Student: The target is the bacterial UPF0235 protein H6Q46_301: MNQKKNLQANLEAPKTITLEIRAHESGVTFPVIVQPRSKKNGVVGFSEGALKVKVTAPPVEGAANEALIELLSQTLRIRKSNIEILKMKTSRRKLIHCKGISVNEMKSFIKIIEP

The starting binder is a nanobody, numbered sequentially along its chain: QVQLVESGGGLVQPGGSLRLSCAASGSNIKILRAGWYRQAPGKQRELVAHITIFDFIKYADSVKGRFTISRDNAKNTVYLQMNSLKPEDTAVYYCNEFYIPEGSGPFRVSDIYESWGQGTQVTVSS

The two are predicted to dock like this:
């Protein structure tokens, strides 16, 4: 018999920071490192508190940014209009803002899909 | 609701091998994490291995190098290849999965479901 679980009650405080998630307005921010011109779109890991992703798009910044937003929209089930790039520290390192997801919801998701 | 069907357990001599399978019934789900846990008599259930939707893998220290977790998305099946089995590996092995329905709206913790299999006995007799 499958039962819905209260994941918040089952989650302990993390011992290490896999992803630096911060509350921002009606959502969250977190850093992302983008690897362009890859064979597949996808999440590939975590590095220095950032979500590491690869995209097939060429390293033309507009194309890579669009691919990143699409990947995050599909992964988090958030409309693309609710995802924005707040800061571009480098061509590959971005600060992402996602509306409509709480810090706890994002932490729960990351806890499930992290190594 | 997803049902998990485990198979592949049994009795094996030390040094032997077994392959456990966990088939998930159901369509239109996205499996976020699948894993194997085990429980020996008088002990707490412990993680053996898990694999996430992005192929991130974790093993318990006691099985690393001997066990391999893998999955076949076309069959919605997760495998645990257990080599070099020891008497200490004797336990009931449980499949566990976290998943969400496909086509759900914005991500919500309440949309994440967890299922457990009924367990399959692995016995390594010395």
């Amino acid at each position: 018999m499958n039962q819905k679980k209260n994941l918040q009650a089952n989650l302990e405080a993390p011992k290490t920071i896999t992803l630096e998630i911060r509350a921002h307005e009606s959502g969250v921010t977190f850093p992302v490192i983008v690897q362009p011109r890859s064979k597949k779109n996808g999440v590939v890991g975590f590095s220095e508190g950032a979500l590491k992703v690869k995209v097939t798009a060429p390293p033309v910044e507009g194309a890579a940014n669009e691919a990143l937003i699409e990947l995050l929209s599909q992964t988090l089930r958030i409309r693309k209009s609710n995802i924005e790039i707040l800061k571009m520290k480098t061509s590959r390192r971005k600060l992402i803002h996602c509306k409509g997801i709480s810090v706890n919801e994002m932490k729960s998701f990351i806890k499930i899909i992290e190594p | 609701q997803v049902q998990l069907v485990e198979s592949g357990g049994g009795l094996v001599q030390p040094g032997g091998s077994l392959r456990l399978s966990c088939a998930a019934s159901g369509s239109n789900i996205k499996i976020l994490r699948a894993g194997w846990y085990r429980q020996a008599p008088g002990k707490q259930r412990e993680l053996v291995a898990h694999i996430t939707i992005f192929d991130f893998i974790k093993y318990a220290d006691s099985v690393k190098g001997r066990f391999t977790i893998s999955r076949d998305n076309a069959k919605n099946t997760v495998y645990l290849q257990m080599n070099s089995l020891k008497p200490e590996d004797t336990a009931v092995y449980y499949c566990n999965e976290f998943y969400i329905p496909e086509g759900s709206g914005p991500f919500r913790v309440s949309d994440i479901y967890e299922s457990w299999g009924q367990g399959t006995q692995v016995t390594v007799s010395s």

Tutor: Every structure and binding effect we discuss is computed rather than measured.

Student: Would Y99W in the binder disrupt binding?

Tutor: No, predicted binding looks undisturbed. Y99 in CDR3 hydrogen-bonds to the target's N2, while tryptophan finds no lasting partner, so that bond seems dispensable. The starting design remains the incumbent, our best so far.

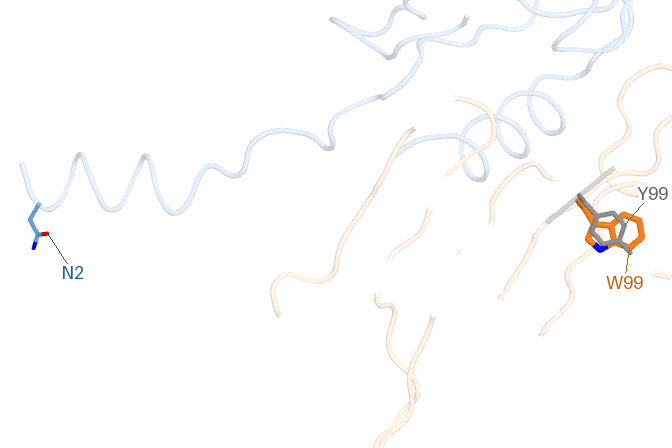
Y99W near target N2, with the old side chain gray, the new one orange and target residues blue. These views use one predicted model apiece and draw its polar contacts as dashes; the text follows the consensus of the predictions, so the two can differ.

Student: Is the T52V design a tighter or looser binder than the incumbent?

Tutor: Far looser, by prediction. T52 in CDR2 rests against target I113 and hydrogen-bonds to its backbone. Valine replaces the hydroxyl with a methyl, but this design has no reliable modelled pose, so the cause is uncertain.

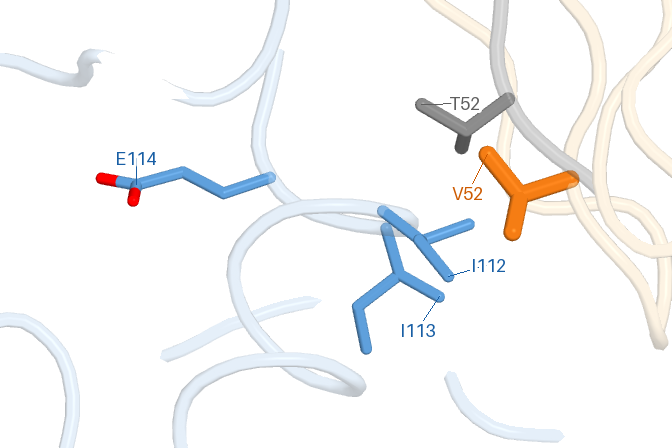
T52V beside target I112, I113 and E114.

Student: True or false: L32F+R33Y+R108H would cost some binding.

Tutor: True, a large loss is predicted. In CDR1, L32 lies against target F109 and I112, and R33 grazes K111 and I112. R108 in CDR3 forms a salt bridge with target E105 and bonds to G100's backbone. The new design cannot be placed confidently, and no single mutation can be blamed.

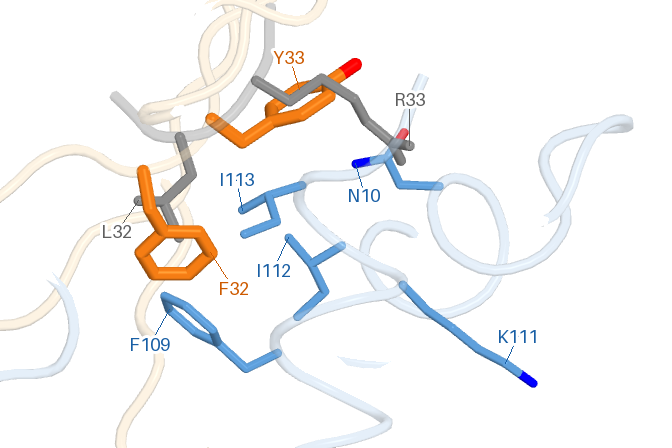
L32F+R33Y with target F109, K111, I112 and I113.

Student: What would you anticipate from E114H?

Tutor: An improvement in predicted binding, making this the incumbent. The binder's E114, in CDR3, touches target K5, whereas histidine holds no steady contact. The contacts don't explain the gain.

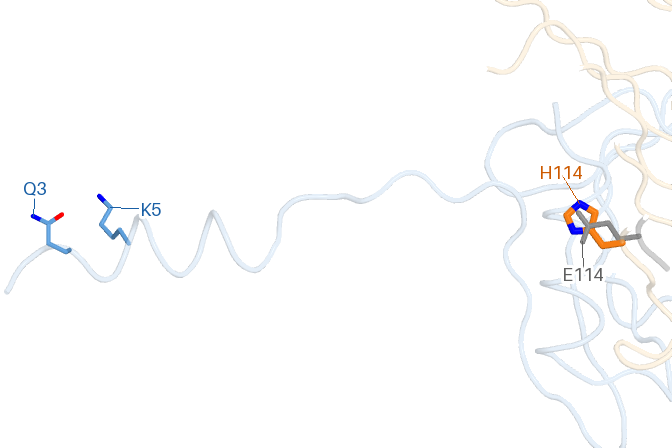
Binder mutation E114H near target Q3 and K5.

Student: Would adding T52D+F56L+P101Y strengthen the grip?

Tutor: No, the predicted grip weakens greatly. Besides T52's bond, this puts at risk CDR3 P101's backbone bond to target R77, and CDR2 F56's packing across target V44, G45, F46 and I113 through P115. No trustworthy pose emerges. A charge beside hydrophobic I113, a lost ring or a reshaped loop could each contribute.

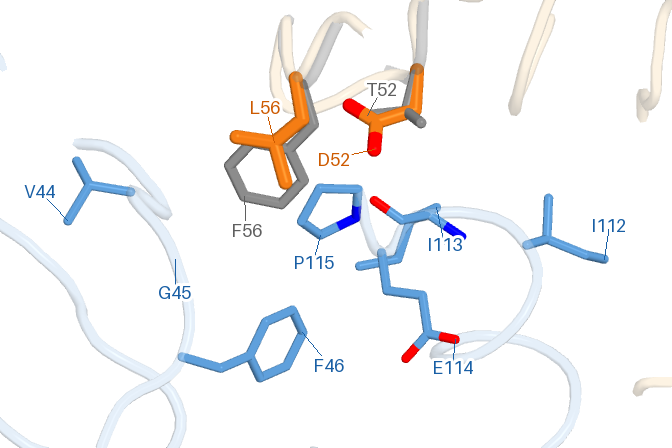
T52D+F56L laid onto the earlier design's pose, with target V44 to F46 and I112 to P115.

Student: Would S104T disrupt binding?

Tutor: No, computed binding is about the same, and the incumbent stays. S104 in CDR3 hydrogen-bonds to target R77, which threonine only brushes. That bond apparently adds little.

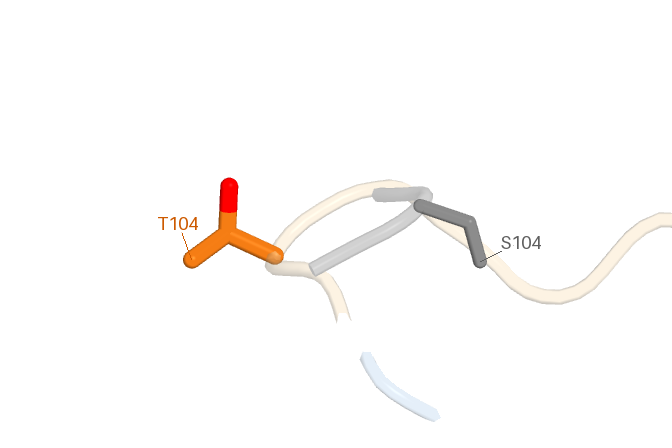
S104T, with the old binder laid onto the new pose.

Student: Is F56Y+E102T+G105S tighter or looser than the incumbent?

Tutor: Much looser in the prediction. Tyrosine gains a bond to target F46's backbone but gives up V44 and I113. In CDR3, T102 loses glutamate's salt bridge to target R77, and S105 loses glycine's faint touch there. The binder's R108 also parts from target E105. Lost packing and charge pairing may outweigh new contacts by the binder's P106 and F107, though the mutations aren't separated.

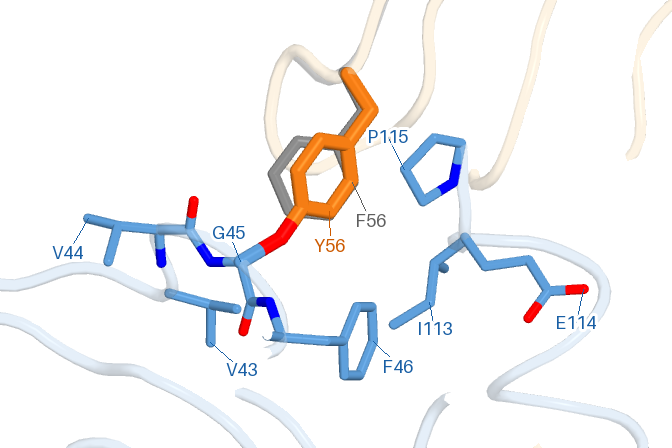
F56Y among target V43 to F46 and I113 to P115.

Student: True or false: F54M+F98Y+F107M would cost some binding.

Tutor: True, predicted binding drops. M54 in CDR2 keeps target V43, T75 and I113 but loses F109. In CDR3, Y98 still meets target I112, while M107 keeps F109 but loses E105. The binder's E102 also loses its salt bridge. Flexible methionines may fill this surface less well than rings, but Y98 could share the blame.

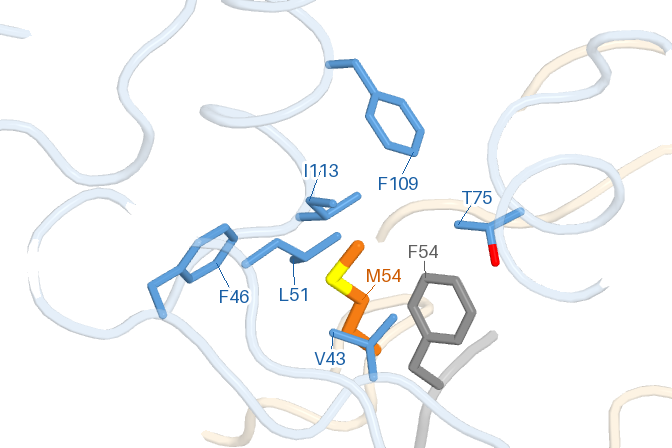
F54M with target V43, T75, F109 and I113.

Student: What would you expect from G105W+F107L+R108N?

Tutor: Essentially no predicted change, so the incumbent stands. Where glycine hardly reaches target R77, tryptophan lies across Q74, R77 and R79. L107 keeps target F109 and trades E105 for a backbone bond to R77. N108 gives up arginine's links to target E105 and G100. These CDR3 gains and losses may cancel.

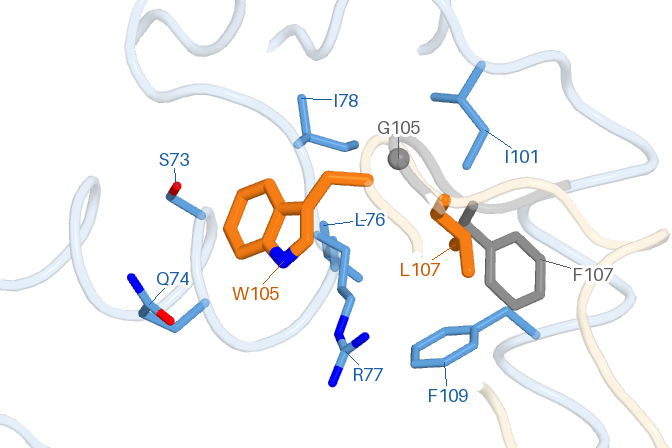
G105W+F107L with target Q74, R77 and F109.

Student: Would F107A strengthen the grip?

Tutor: No, it weakens the modelled grip. Phenylalanine sits against E105 and F109 on a target helix, while alanine touches R77 instead. Covering that helix probably takes a larger hydrophobic side chain.

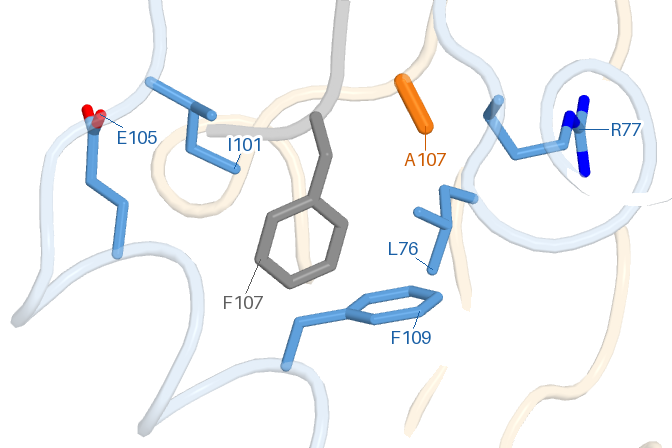
F107A with target R77, E105 and F109.

Student: Would I100G disrupt binding?

Tutor: Yes, binding is predicted to suffer. I100 in CDR3 leans on target R77. Glycine loses that contact, and the binder's E102 and S104 release R77 too, although G103 and F107 pick it up. Glycine's flexibility may let the loop rearrange unfavorably.

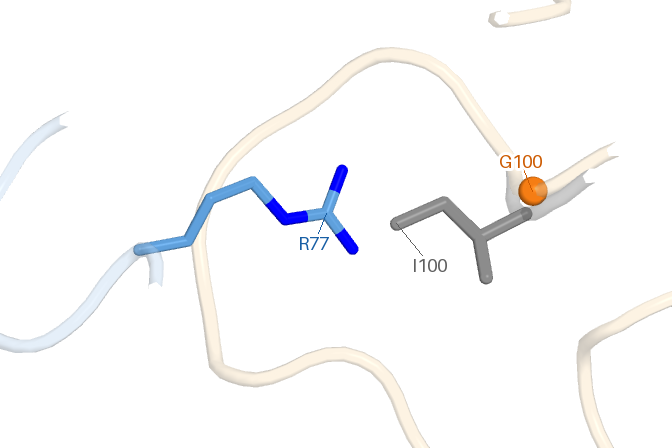
I100G beside target R77.

Student: Does F98P bind more tightly or more loosely than the incumbent?

Tutor: Far more loosely, the prediction says. F98 presses on target I112, and with proline there is no dependable pose. Proline restricts the backbone and lacks an amide hydrogen, so it may distort the base of CDR3.

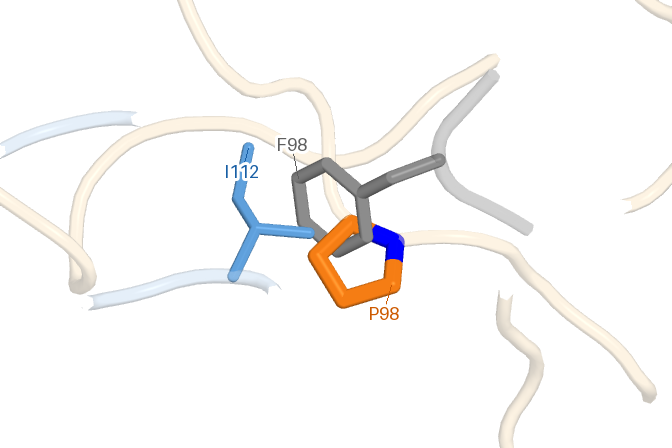
F98P laid onto the earlier design's pose, beside target I112.

Student: True or false: F56H would cost some binding.

Tutor: True, computed binding falls. Histidine hydrogen-bonds to the backbone of target V43 and V44 and keeps P115, but loses G45, F46, I113 and E114. Polar bonds seem a poor exchange for phenylalanine's broad nonpolar contact.

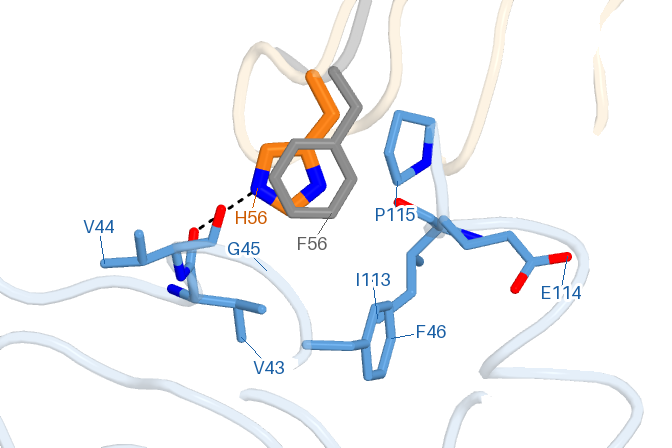
F56H among target V43 to F46 and I113 to P115.

Student: What outcome would you anticipate for F98I?

Tutor: A predicted improvement, so it joins E114H in the incumbent. Both side chains contact target I112. Branched isoleucine may fit more snugly or better support the strand entering CDR3, though the contacts show no difference.

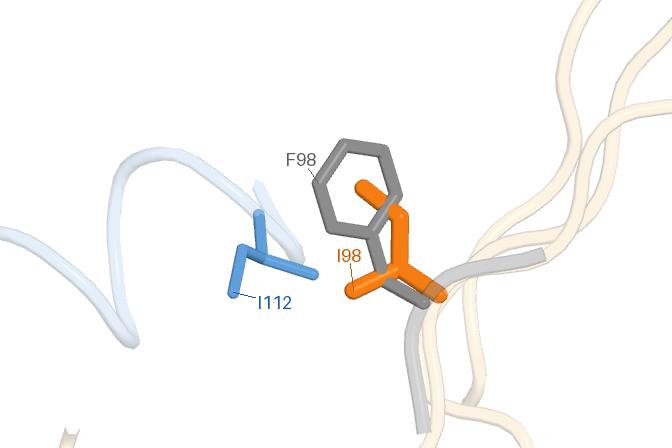
F98I beside target I112.

Student: Would K30H+T52A+G105S strengthen the grip?

Tutor: Yes, predicted binding strengthens, and this becomes the incumbent. K30 in CDR1 holds a positive charge near target R77, whereas mostly neutral histidine settles against it, plausibly easing repulsion. A52 still touches target I113 without threonine's hydrogen bond, so that bond isn't essential here, and valine's trouble may be its extra nonpolar bulk. S105 loses glycine's slight contact with R77.

Elsewhere in the binder, R33 gains a bond to target I112's backbone, I53 reaches target F109, and P106 replaces I100 against R77, while F54 and F56 shed a little contact. The credit belongs to the mutations jointly.

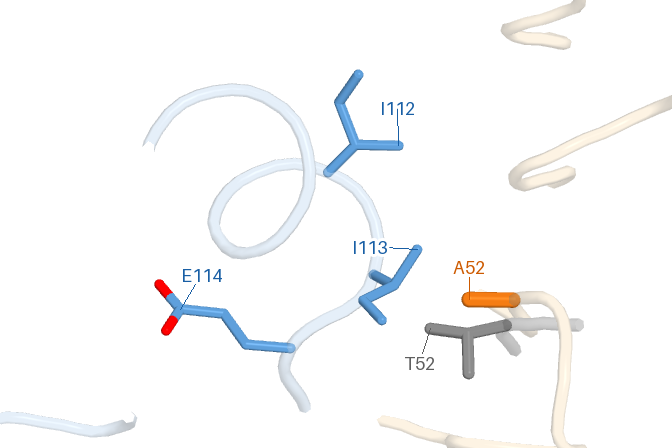
T52A beside target I112, I113 and E114.

Student: Which design is best overall?

Tutor: K30H+T52A+F98I+G105S+E114H, which has a confidently modelled interface and is predicted to bind far better than the start: QVQLVESGGGLVQPGGSLRLSCAASGSNIHILRAGWYRQAPGKQRELVAHIAIFDFIKYADSVKGRFTISRDNAKNTVYLQMNSLKPEDTAVYYCNEIYIPEGSSPFRVSDIYHSWGQGTQVTVSS

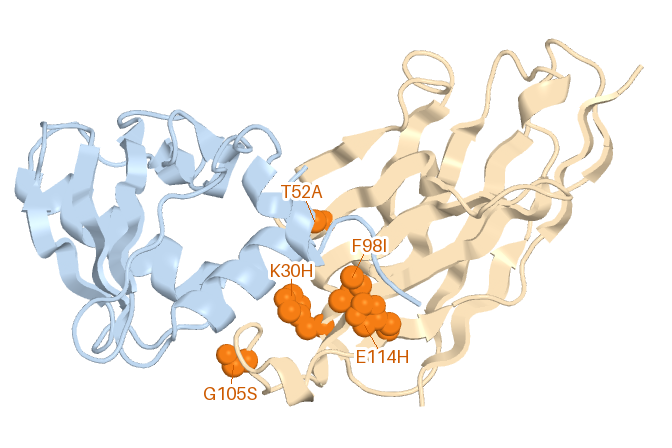
The final complex, with the target pale blue, the binder pale orange and side chains that differ from the start as orange spheres.

Student: So what does this target want from a binder?

Tutor: The predictions favor hydrophobic cover for the target helix bearing F109, I112 and I113, supplied by the binder's L32, A52, I53, F54, I98 and F107. They favor phenylalanine at binder position 56, spanning the target's V44 to F46 strand and its C-terminal end. Position 98 does best with isoleucine, 107 seems to need a sizeable nonpolar side chain, and 52 accepts alanine or threonine. Around target R77, they favor the binder's E102 as a salt-bridge partner and probably no positive charge at 30.

They disfavor valine at 52, histidine at 56, proline at 98, glycine at 100 and alanine at 107. The side-chain hydrogen bonds from binder positions 99 and 104 look expendable, and new ones at 56 don't appear to repay lost hydrophobic packing.